Designing a minibinder for a DUF167 protein

The target is a DUF167 domain-containing protein from Thiorhodospira sibirica.

Target sequence: MNPNSTATAATPLPPFLVSRDAQMLLYIRVQPRASRDKIAGRFGERLKICITAPPVDGAANEHLLCFIARHCKVARRDVALLQGNSSRDKTIALPVTADFSALLAFA

Starting minibinder: NEVTISDIEAMLAEVRALLAQLRRALRQGSSREARQNLLVQLRARLQWIKVLMKGFRSDPSYRNLERQLERFVRIYKELMREDAQQ

This is the structural model for those sequences.
Amino acid sequence: MNPNSTATAATPLPPFLVSRDAQMLLYIRVQPRASRDKIAGRFGERLKICITAPPVDGAANEHLLCFIARHCKVARRDVALLQGNSSRDKTIALPVTADFSALLAFA
Amino acid sequence: NEVTISDIEAMLAEVRALLAQLRRALRQGSSREARQNLLVQLRARLQWIKVLMKGFRSDPSYRNLERQLERFVRIYKELMREDAQQ
Repeated sequence: MNPNSTATAATPLPPFLVSRDAQMLLYIRVQPRASRDKIAGRFGERLKICITAPPVDGAANEHLLCFIARHCKVARRDVALLQGNSSRDKTIALPVTADFSALLAFA
Repeated sequence: NEVTISDIEAMLAEVRALLAQLRRALRQGSSREARQNLLVQLRARLQWIKVLMKGFRSDPSYRNLERQLERFVRIYKELMREDAQQ
């Protein structure tokens, strides 16, 4: 432990991307019923993602996970919803093979 | 508030250290989970540096930093392929 915080530290990653348990965790805020699917930028410590699907049942979650999989260039089955099944604040797990470029463009 | 060239240099130094750590983990037969944790961290950090560097394309040090980044990306890909063979 080092109580000295005067050392210059590199900026490791935006707060919406956290490495944990050999996965990358993506923290998002979902806005449903949007006019188009898009990555909308920072929302506090989360990444705001707009989806056209209404906010009902698992169909909206499936739509979101497919959108994320496409942008991260991974198969849908490699993207998991870890938390927030019924919440707009969601935690998504992404595999080591994911391309984070599209998400990082909005950091 | 703003990322500096010094910040980019520090981030590259951290990537170099992580690449060395991954190379050691492969040689020593460390667990798959430990190696994968390093791989995902490296991939995200390299992509983040690429994004941040776009703001410095007119800086005199850009070409040197870009060359260093490209070298680290090549090493990362080599180690990723080696990990896949484990």

Every structure and every effect on binding described here is computed rather than measured.

How would you rate the binder swaps Leu39Ile and Arg43Leu: helpful, harmful or neutral? Prediction: very harmful. In the starting design, our baseline, Arg43 on the second helix hydrogen-bonds to the backbone of target Ala98 and lies against Phe100, while Leu39 only grazes target Val96. The mutant has no reliable placement on the target. Leucine's side chain cannot donate a hydrogen bond, which makes position 43 the likelier cause.

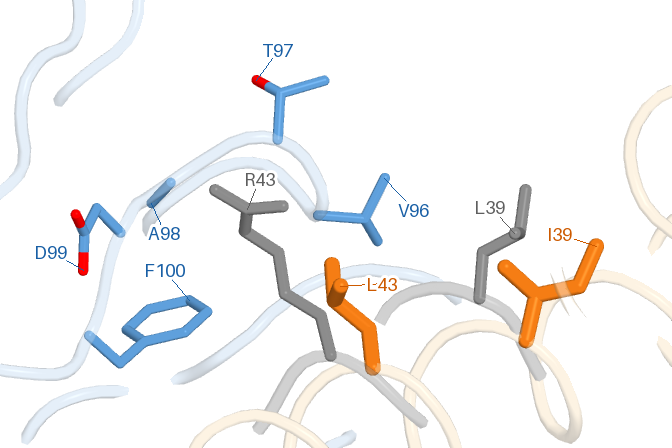
Arg43Leu and Leu39Ile near target Val96 through Phe100, with old side chains in gray, new ones in orange and target residues in blue. Here and below, any dashes link polar atoms that lie close in one sampled model; the text follows the consensus of the predictions, so the two can differ.

Is binding lost with Glu14Trp and Trp48Phe? Prediction: yes, it declines sharply. Binder Trp48 covers a nonpolar patch of target Leu13, Pro14, Leu104 and Ala107, and Glu14, on the first helix, brushes target Ala10. No dependable complex emerges. Phenylalanine may cover the patch less well, or the bulky Trp14 may intrude.

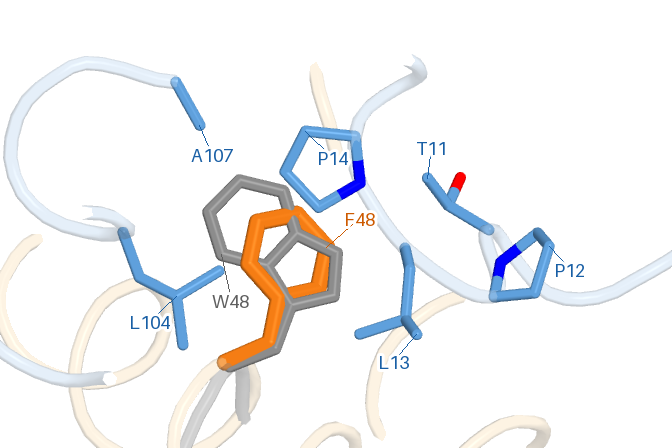
Trp48Phe laid onto the baseline's pose, beside target Leu13, Pro14, Leu104 and Ala107.

Are Val40Gln and Arg43Phe worth making? Prediction: probably not, as binding falls steeply. Binder Val40 nestles among target Gln23, Met24, Val96 and Phe100. Glutamine brings a polar amide to that largely greasy site, while phenylalanine removes the hydrogen-bond donor at 43. Either could explain why the mutant finds no settled position.

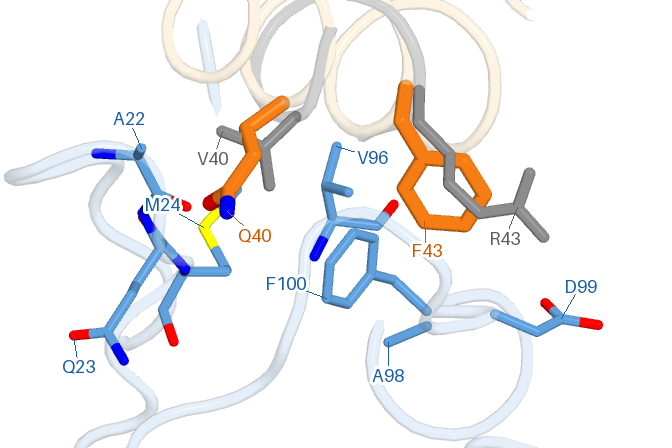
Arg43Phe and Val40Gln laid onto the baseline's pose, near target Met24, Val96, Ala98 and Phe100.

What are Val40Leu and Ala44Ser likely to do to binding? Prediction: diminish it greatly. Binder Ala44 sits against target Leu13 and Phe100, where serine's hydroxyl may be unwelcome. Leucine keeps position 40 nonpolar but branches farther from the backbone than valine, so it may fit poorly. The mutant's placement is too uncertain to tell these apart.

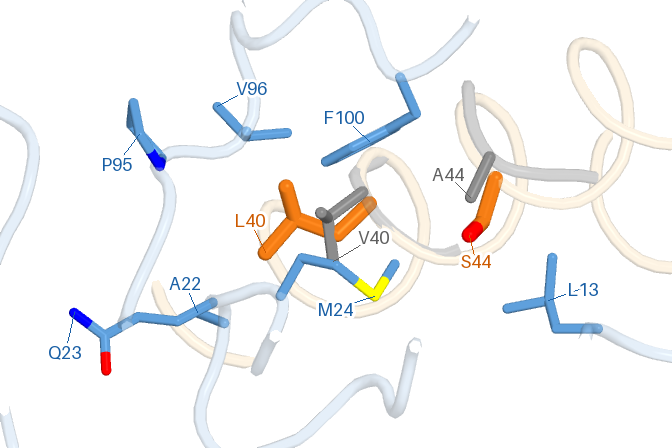
Val40Leu and Ala44Ser laid onto the baseline's pose, near target Leu13, Met24, Val96 and Phe100.

Do Asp7Pro, Ala10Gly and Asn37Gln help, hurt or make no difference? Prediction: they hurt badly. Binder Asn37 hydrogen-bonds to target Ser19 and rests on Ala22, whereas binder Asp7 and Ala10 contribute little contact. The mutant yields no trustworthy complex. The longer glutamine may misplace the amide, and proline and glycine could both destabilize the first helix.

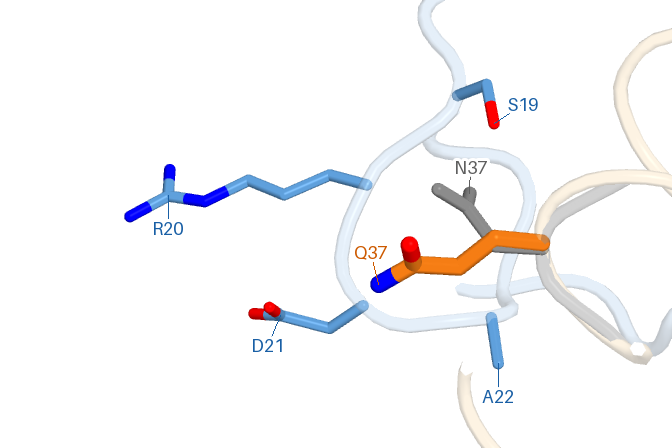
Asn37Gln laid onto the baseline's pose, beside target Ser19 through Ala22.

Is binding lost with Gln36Arg and Val51Thr? Prediction: yes, it declines. Binder position 36 skims target Ala22 and Val96 both before and after, and position 51 stays against target Leu104, so the contacts do not explain the drop. Threonine has valine's shape, but its hydroxyl may suit a leucine neighbor less well.

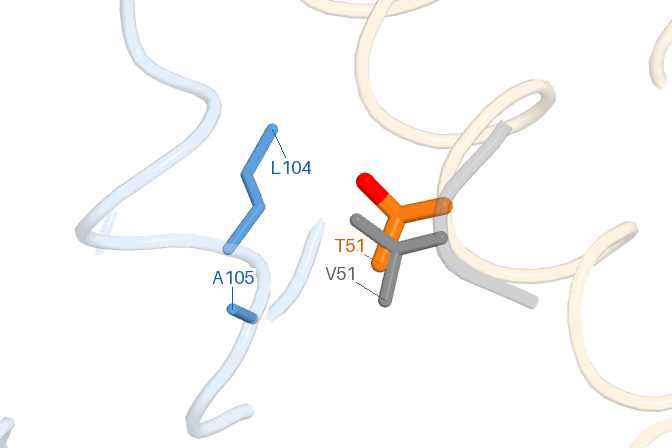
Val51Thr beside target Leu104 and Ala105.

Would Met11Leu with Arg43Leu be worth it? Prediction: probably not, with a large fall in binding. Binder Met11 leans on target Thr11 in the baseline, but the mutant cannot be placed with confidence. Arg43Leu has now fared badly with different partners, which strengthens the suspicion that its backbone hydrogen bond matters.

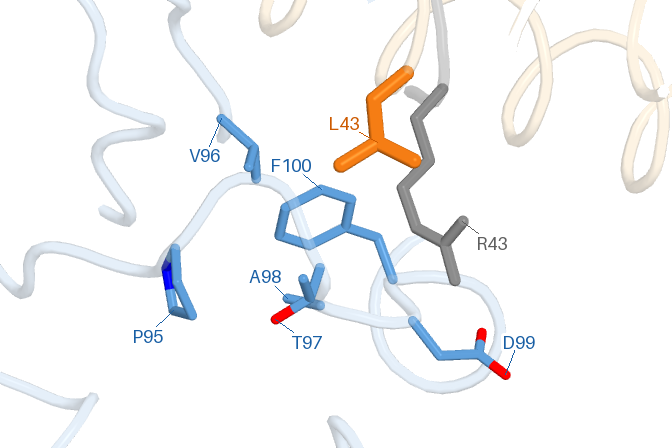
Arg43Leu beside target Pro95 through Phe100.

What should Glu33Gln and Trp48Tyr do to binding? Prediction: likely enhance it. Binder Glu33 lies near target Asp21, and neutral glutamine should relieve that repulsion. Tyr48 covers the same patch as tryptophan. Elsewhere, binder Arg43 gains a hydrogen bond to the backbone of target Thr97, while Gln47 loses one to target Asp99. The credit cannot be divided, and both swaps enter the baseline.

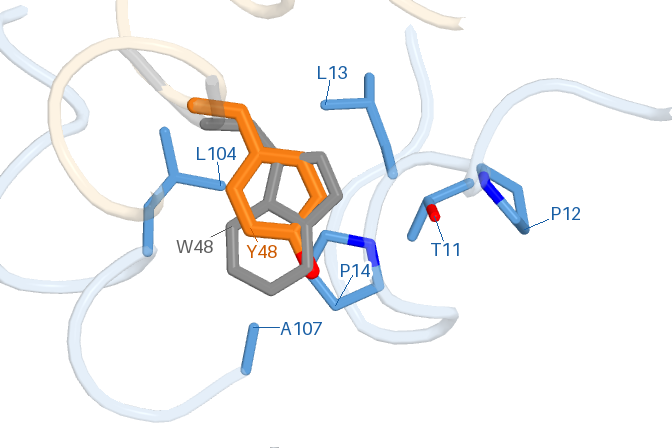
Trp48Tyr against target Leu13, Pro14, Leu104 and Ala107.

How would you rate Arg45Leu with Tyr48His? Prediction: it hurts severely. Binder Arg45 only grazes target Thr11 and Leu13, whereas Tyr48 spans the nonpolar patch. No convincing complex forms in the model. Histidine's smaller, more polar ring is the likelier cause, though it is not tested alone.

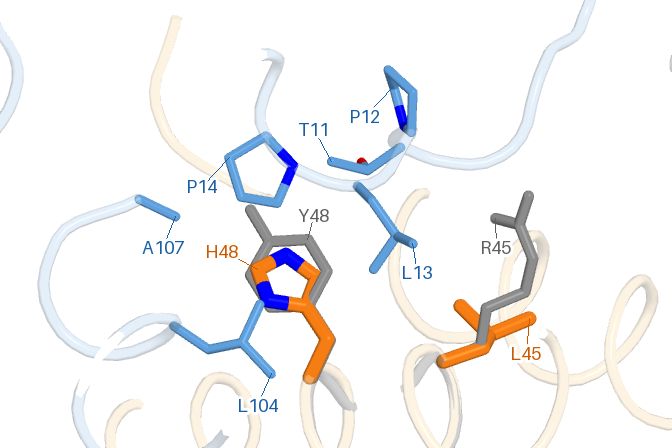
Tyr48His and Arg45Leu laid onto the baseline's pose, near target Thr11, Leu13, Pro14 and Leu104.

Is binding lost with Ser6Ala and Val40Ile? Prediction: no, it improves. In the current baseline, binder Val40 contacts target Met24 and Val96, and Ile40 reaches Gln23 and Phe100 as well. Isoleucine keeps valine's branching near the backbone and adds a carbon, plausibly filling the site better. Binder Gln33 also settles against target Asp21. Ala6 makes no lasting contact but may steady the first helix. Both swaps are kept.

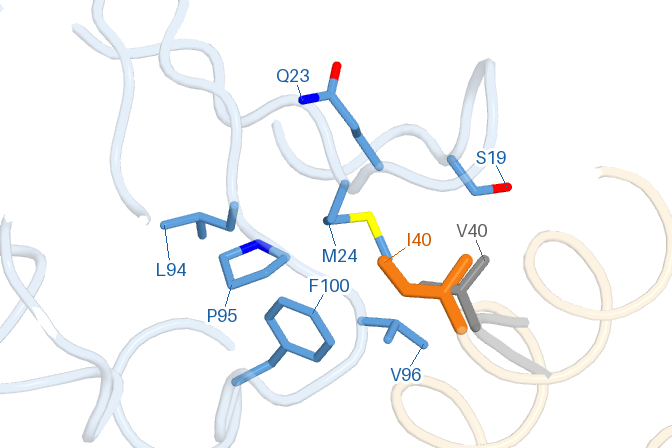
Val40Ile among target Gln23, Met24, Val96 and Phe100.

Are Ala44Val and Gln47Asn worth a try? Prediction: probably not, since binding drops a long way. Binder Ala44 fits against target Leu13 and Phe100, and Gln47 touches target Asp99 and hydrogen-bonds to the Phe100 backbone. The mutant has no well-defined position. Valine may be too bulky at 44, though the shorter side chain at 47 cannot be excluded from this pair alone.

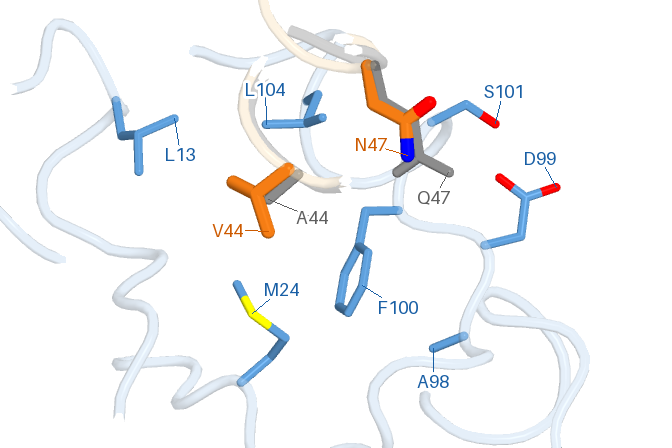
Ala44Val and Gln47Asn near target Leu13, Asp99, Phe100 and Leu104.

What are Glu14Met and Arg43Leu likely to do? Prediction: greatly diminish binding. By now binder Glu14 rests on target Ala10, and Arg43 hydrogen-bonds to the backbone of target Thr97 and Ala98. Leucine again offers that loop no donor, and again the complex cannot be modelled reliably.

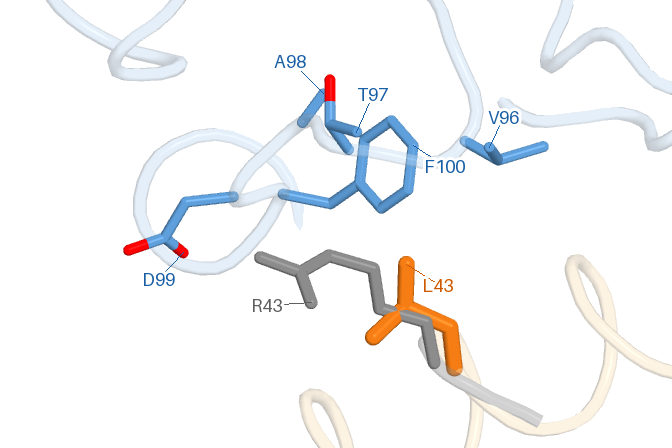
Arg43Leu beside target Val96 through Phe100.

Helpful, harmful or neutral: Ala10Gly, Ile40Met and Arg45Met? Prediction: very harmful. Binder Met40 picks up target Ala22 but loses Phe100, while Met45 keeps arginine's contact with target Leu13. Binder Gly10 and Met11 both lose touch with target Ala10, although binder Val51 gains target Ala105. A flexible side chain at 40 and a loosened first helix are both plausible causes.

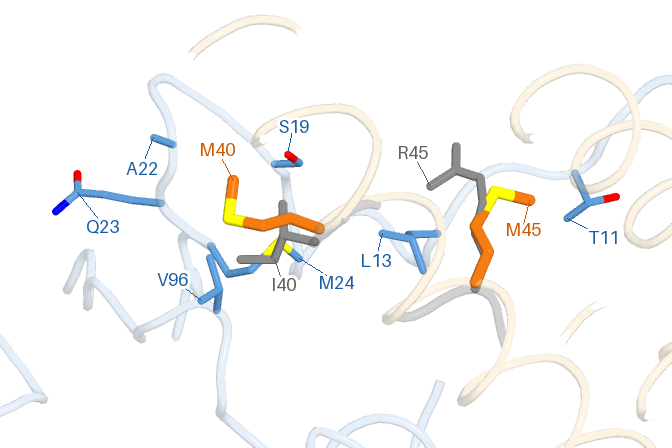
Ile40Met and Arg45Met near target Leu13, Ala22, Gln23, Met24 and Val96.

Is binding lost with Arg43Val and Arg45Ala? Prediction: yes, it declines steeply. Binder Val43 touches target Phe100, but the hydrogen bonds to Thr97 and Ala98 are gone. Ala45 contacts target Pro12 in place of Leu13, and the binder's first helix gives up contacts with target Ala10 and Thr11. Nonpolar contact at 43 appears to be a poor substitute for bonding to the backbone.

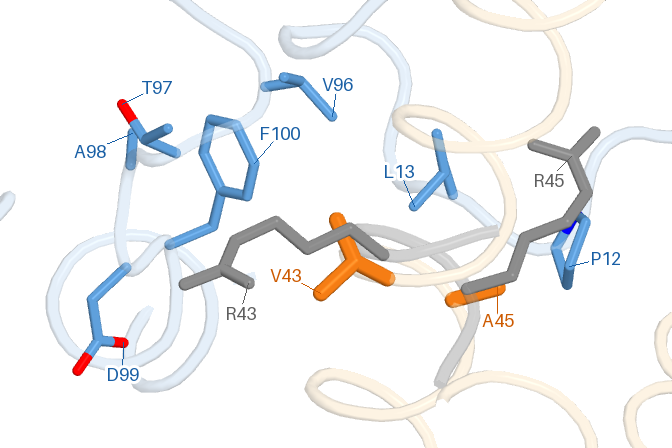
Arg43Val and Arg45Ala near target Pro12, Leu13 and Val96 through Phe100.

Is it worth making Gln36Glu and Tyr48Asn? Prediction: probably not, as binding falls heavily. Asparagine removes the ring covering target Leu13, Pro14 and Leu104. Binder Gln36 rests on target Ala22, so glutamate may also bring a negative charge near Asp21. The mutant has no credible placement, and both swaps could contribute.

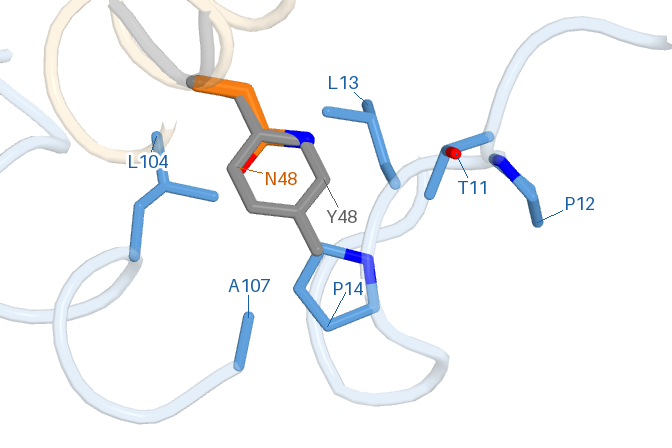
Tyr48Asn laid onto the baseline's pose, beside target Leu13, Pro14, Leu104 and Ala107.

What are Gln36Leu and Arg43Lys likely to do to binding? Prediction: enhance it. Binder Lys43 keeps the hydrogen bonds to the backbone of target Thr97 and Ala98 and adds Val96, suggesting that its compact charged tip suits the loop's carbonyls. Leu36 keeps the contact with target Ala22, now with a nonpolar side chain. Binder Gln47 also regains its hydrogen bond to target Asp99. This mutant becomes the baseline.

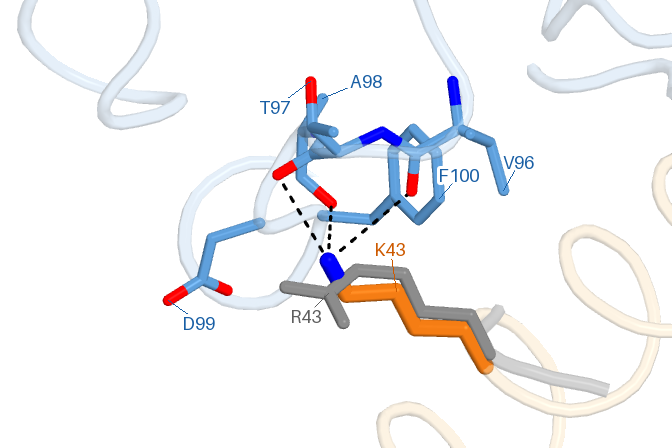
Arg43Lys beside target Val96, Thr97 and Ala98.

How do you rate Leu39Ile with Ile40Tyr? Prediction: it hurts. Binder Tyr40 retains isoleucine's contacts, adds target Ala22 and Pro95, and hydrogen-bonds to the backbone of Leu94 and Val96. Position 39 still just brushes target Val96. Binder Gln47 trades its hydrogen bond to target Asp99 for contact with Phe100. The contacts do not readily explain the decline, though the large ring may strain the fit.

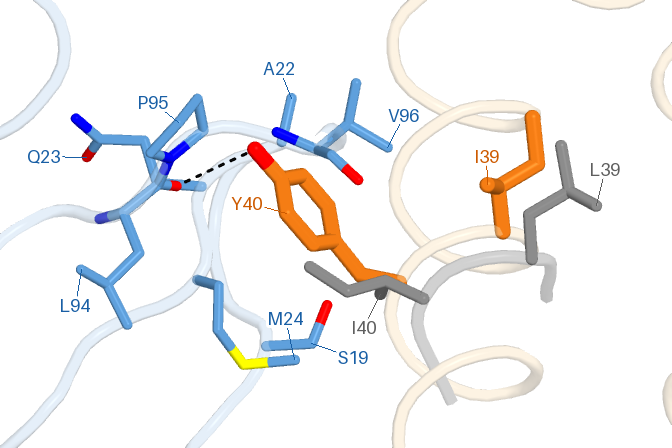
Ile40Tyr and Leu39Ile near target Ala22, Met24 and Leu94 through Val96.

Is binding lost with Leu42Ile, Gln47Asn and Lys50Gly? Prediction: no, it improves. Binder Asn47 gives up target Asp99 but keeps the hydrogen bond to the Phe100 backbone and lies against that residue, while binder Val51 gains target Ser101. Positions 42 and 50 have no steady contact before or after, so the source of the gain is unclear. Asn47 is tolerated here, which points to Ala44Val in their earlier pairing. All three swaps join the baseline.

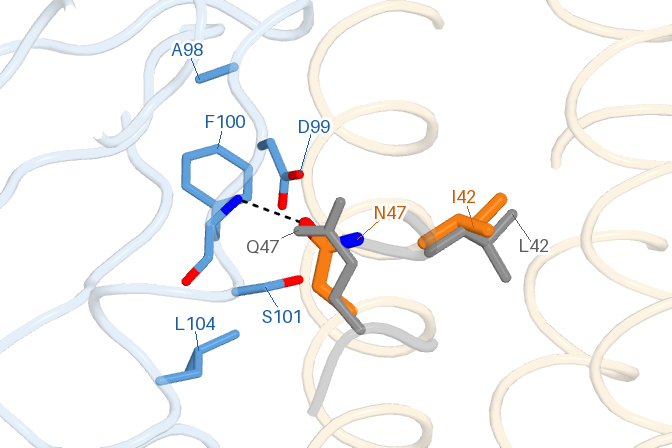
Gln47Asn and Leu42Ile with target Ala98 through Ser101 and Leu104.

Are Leu39Lys and Tyr76Met worth it? Prediction: probably not, because binding falls. Binder Lys39 grazes target Val96 as leucine does, Met76 on the third helix loses tyrosine's faint contact with it, and binder Asn37 gains contact with target Ala22. These small shifts explain little, and the swaps may instead disturb the packing of the binder's own helices.

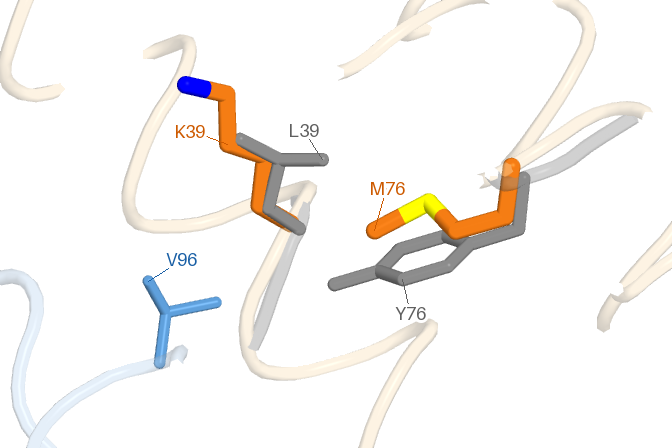
Leu39Lys and Tyr76Met near target Val96.

The best design overall carries Ser6Ala, Glu33Gln, Gln36Leu, Val40Ile, Leu42Ile, Arg43Lys, Gln47Asn, Trp48Tyr and Lys50Gly. It is predicted to bind far better than the starting design, with a confidently modelled interface.

Final sequence: NEVTIADIEAMLAEVRALLAQLRRALRQGSSRQARLNLLIQIKARLNYIGVLMKGFRSDPSYRNLERQLERFVRIYKELMREDAQQ

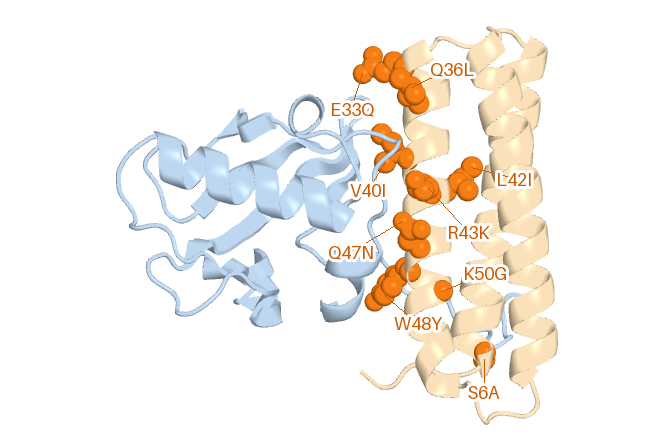
The whole final complex, with the target in pale blue, the binder in pale orange and side chains that differ from the start as orange spheres.

What does this target want from a binder? The predictions favor an interface carried by the second helix, with the first helix resting on target Thr8, Ala10 and Thr11. They favor a positively charged donor at binder position 43, with lysine bonding to the backbone of target Val96 through Ala98. They favor isoleucine at 40 against target Met24 and Val96, a small alanine at 44 against Leu13 and Phe100, and a large aromatic such as tyrosine at 48 over Leu13, Pro14, Leu104 and Ala107. Supporting these are binder Asn47 on the target's Phe100 backbone, Val51 against target Leu104, Leu36 and Asn37 at target Ala22, and a neutral residue at 33 near Asp21.

The predictions most consistently disfavor nonpolar side chains at 43. They also argue against glutamine, leucine, methionine or tyrosine at 40, serine or valine at 44, phenylalanine, histidine or asparagine at 48, and charge at 36. Every swap comes with others, so each of these preferences is an inference from the pattern across mutants.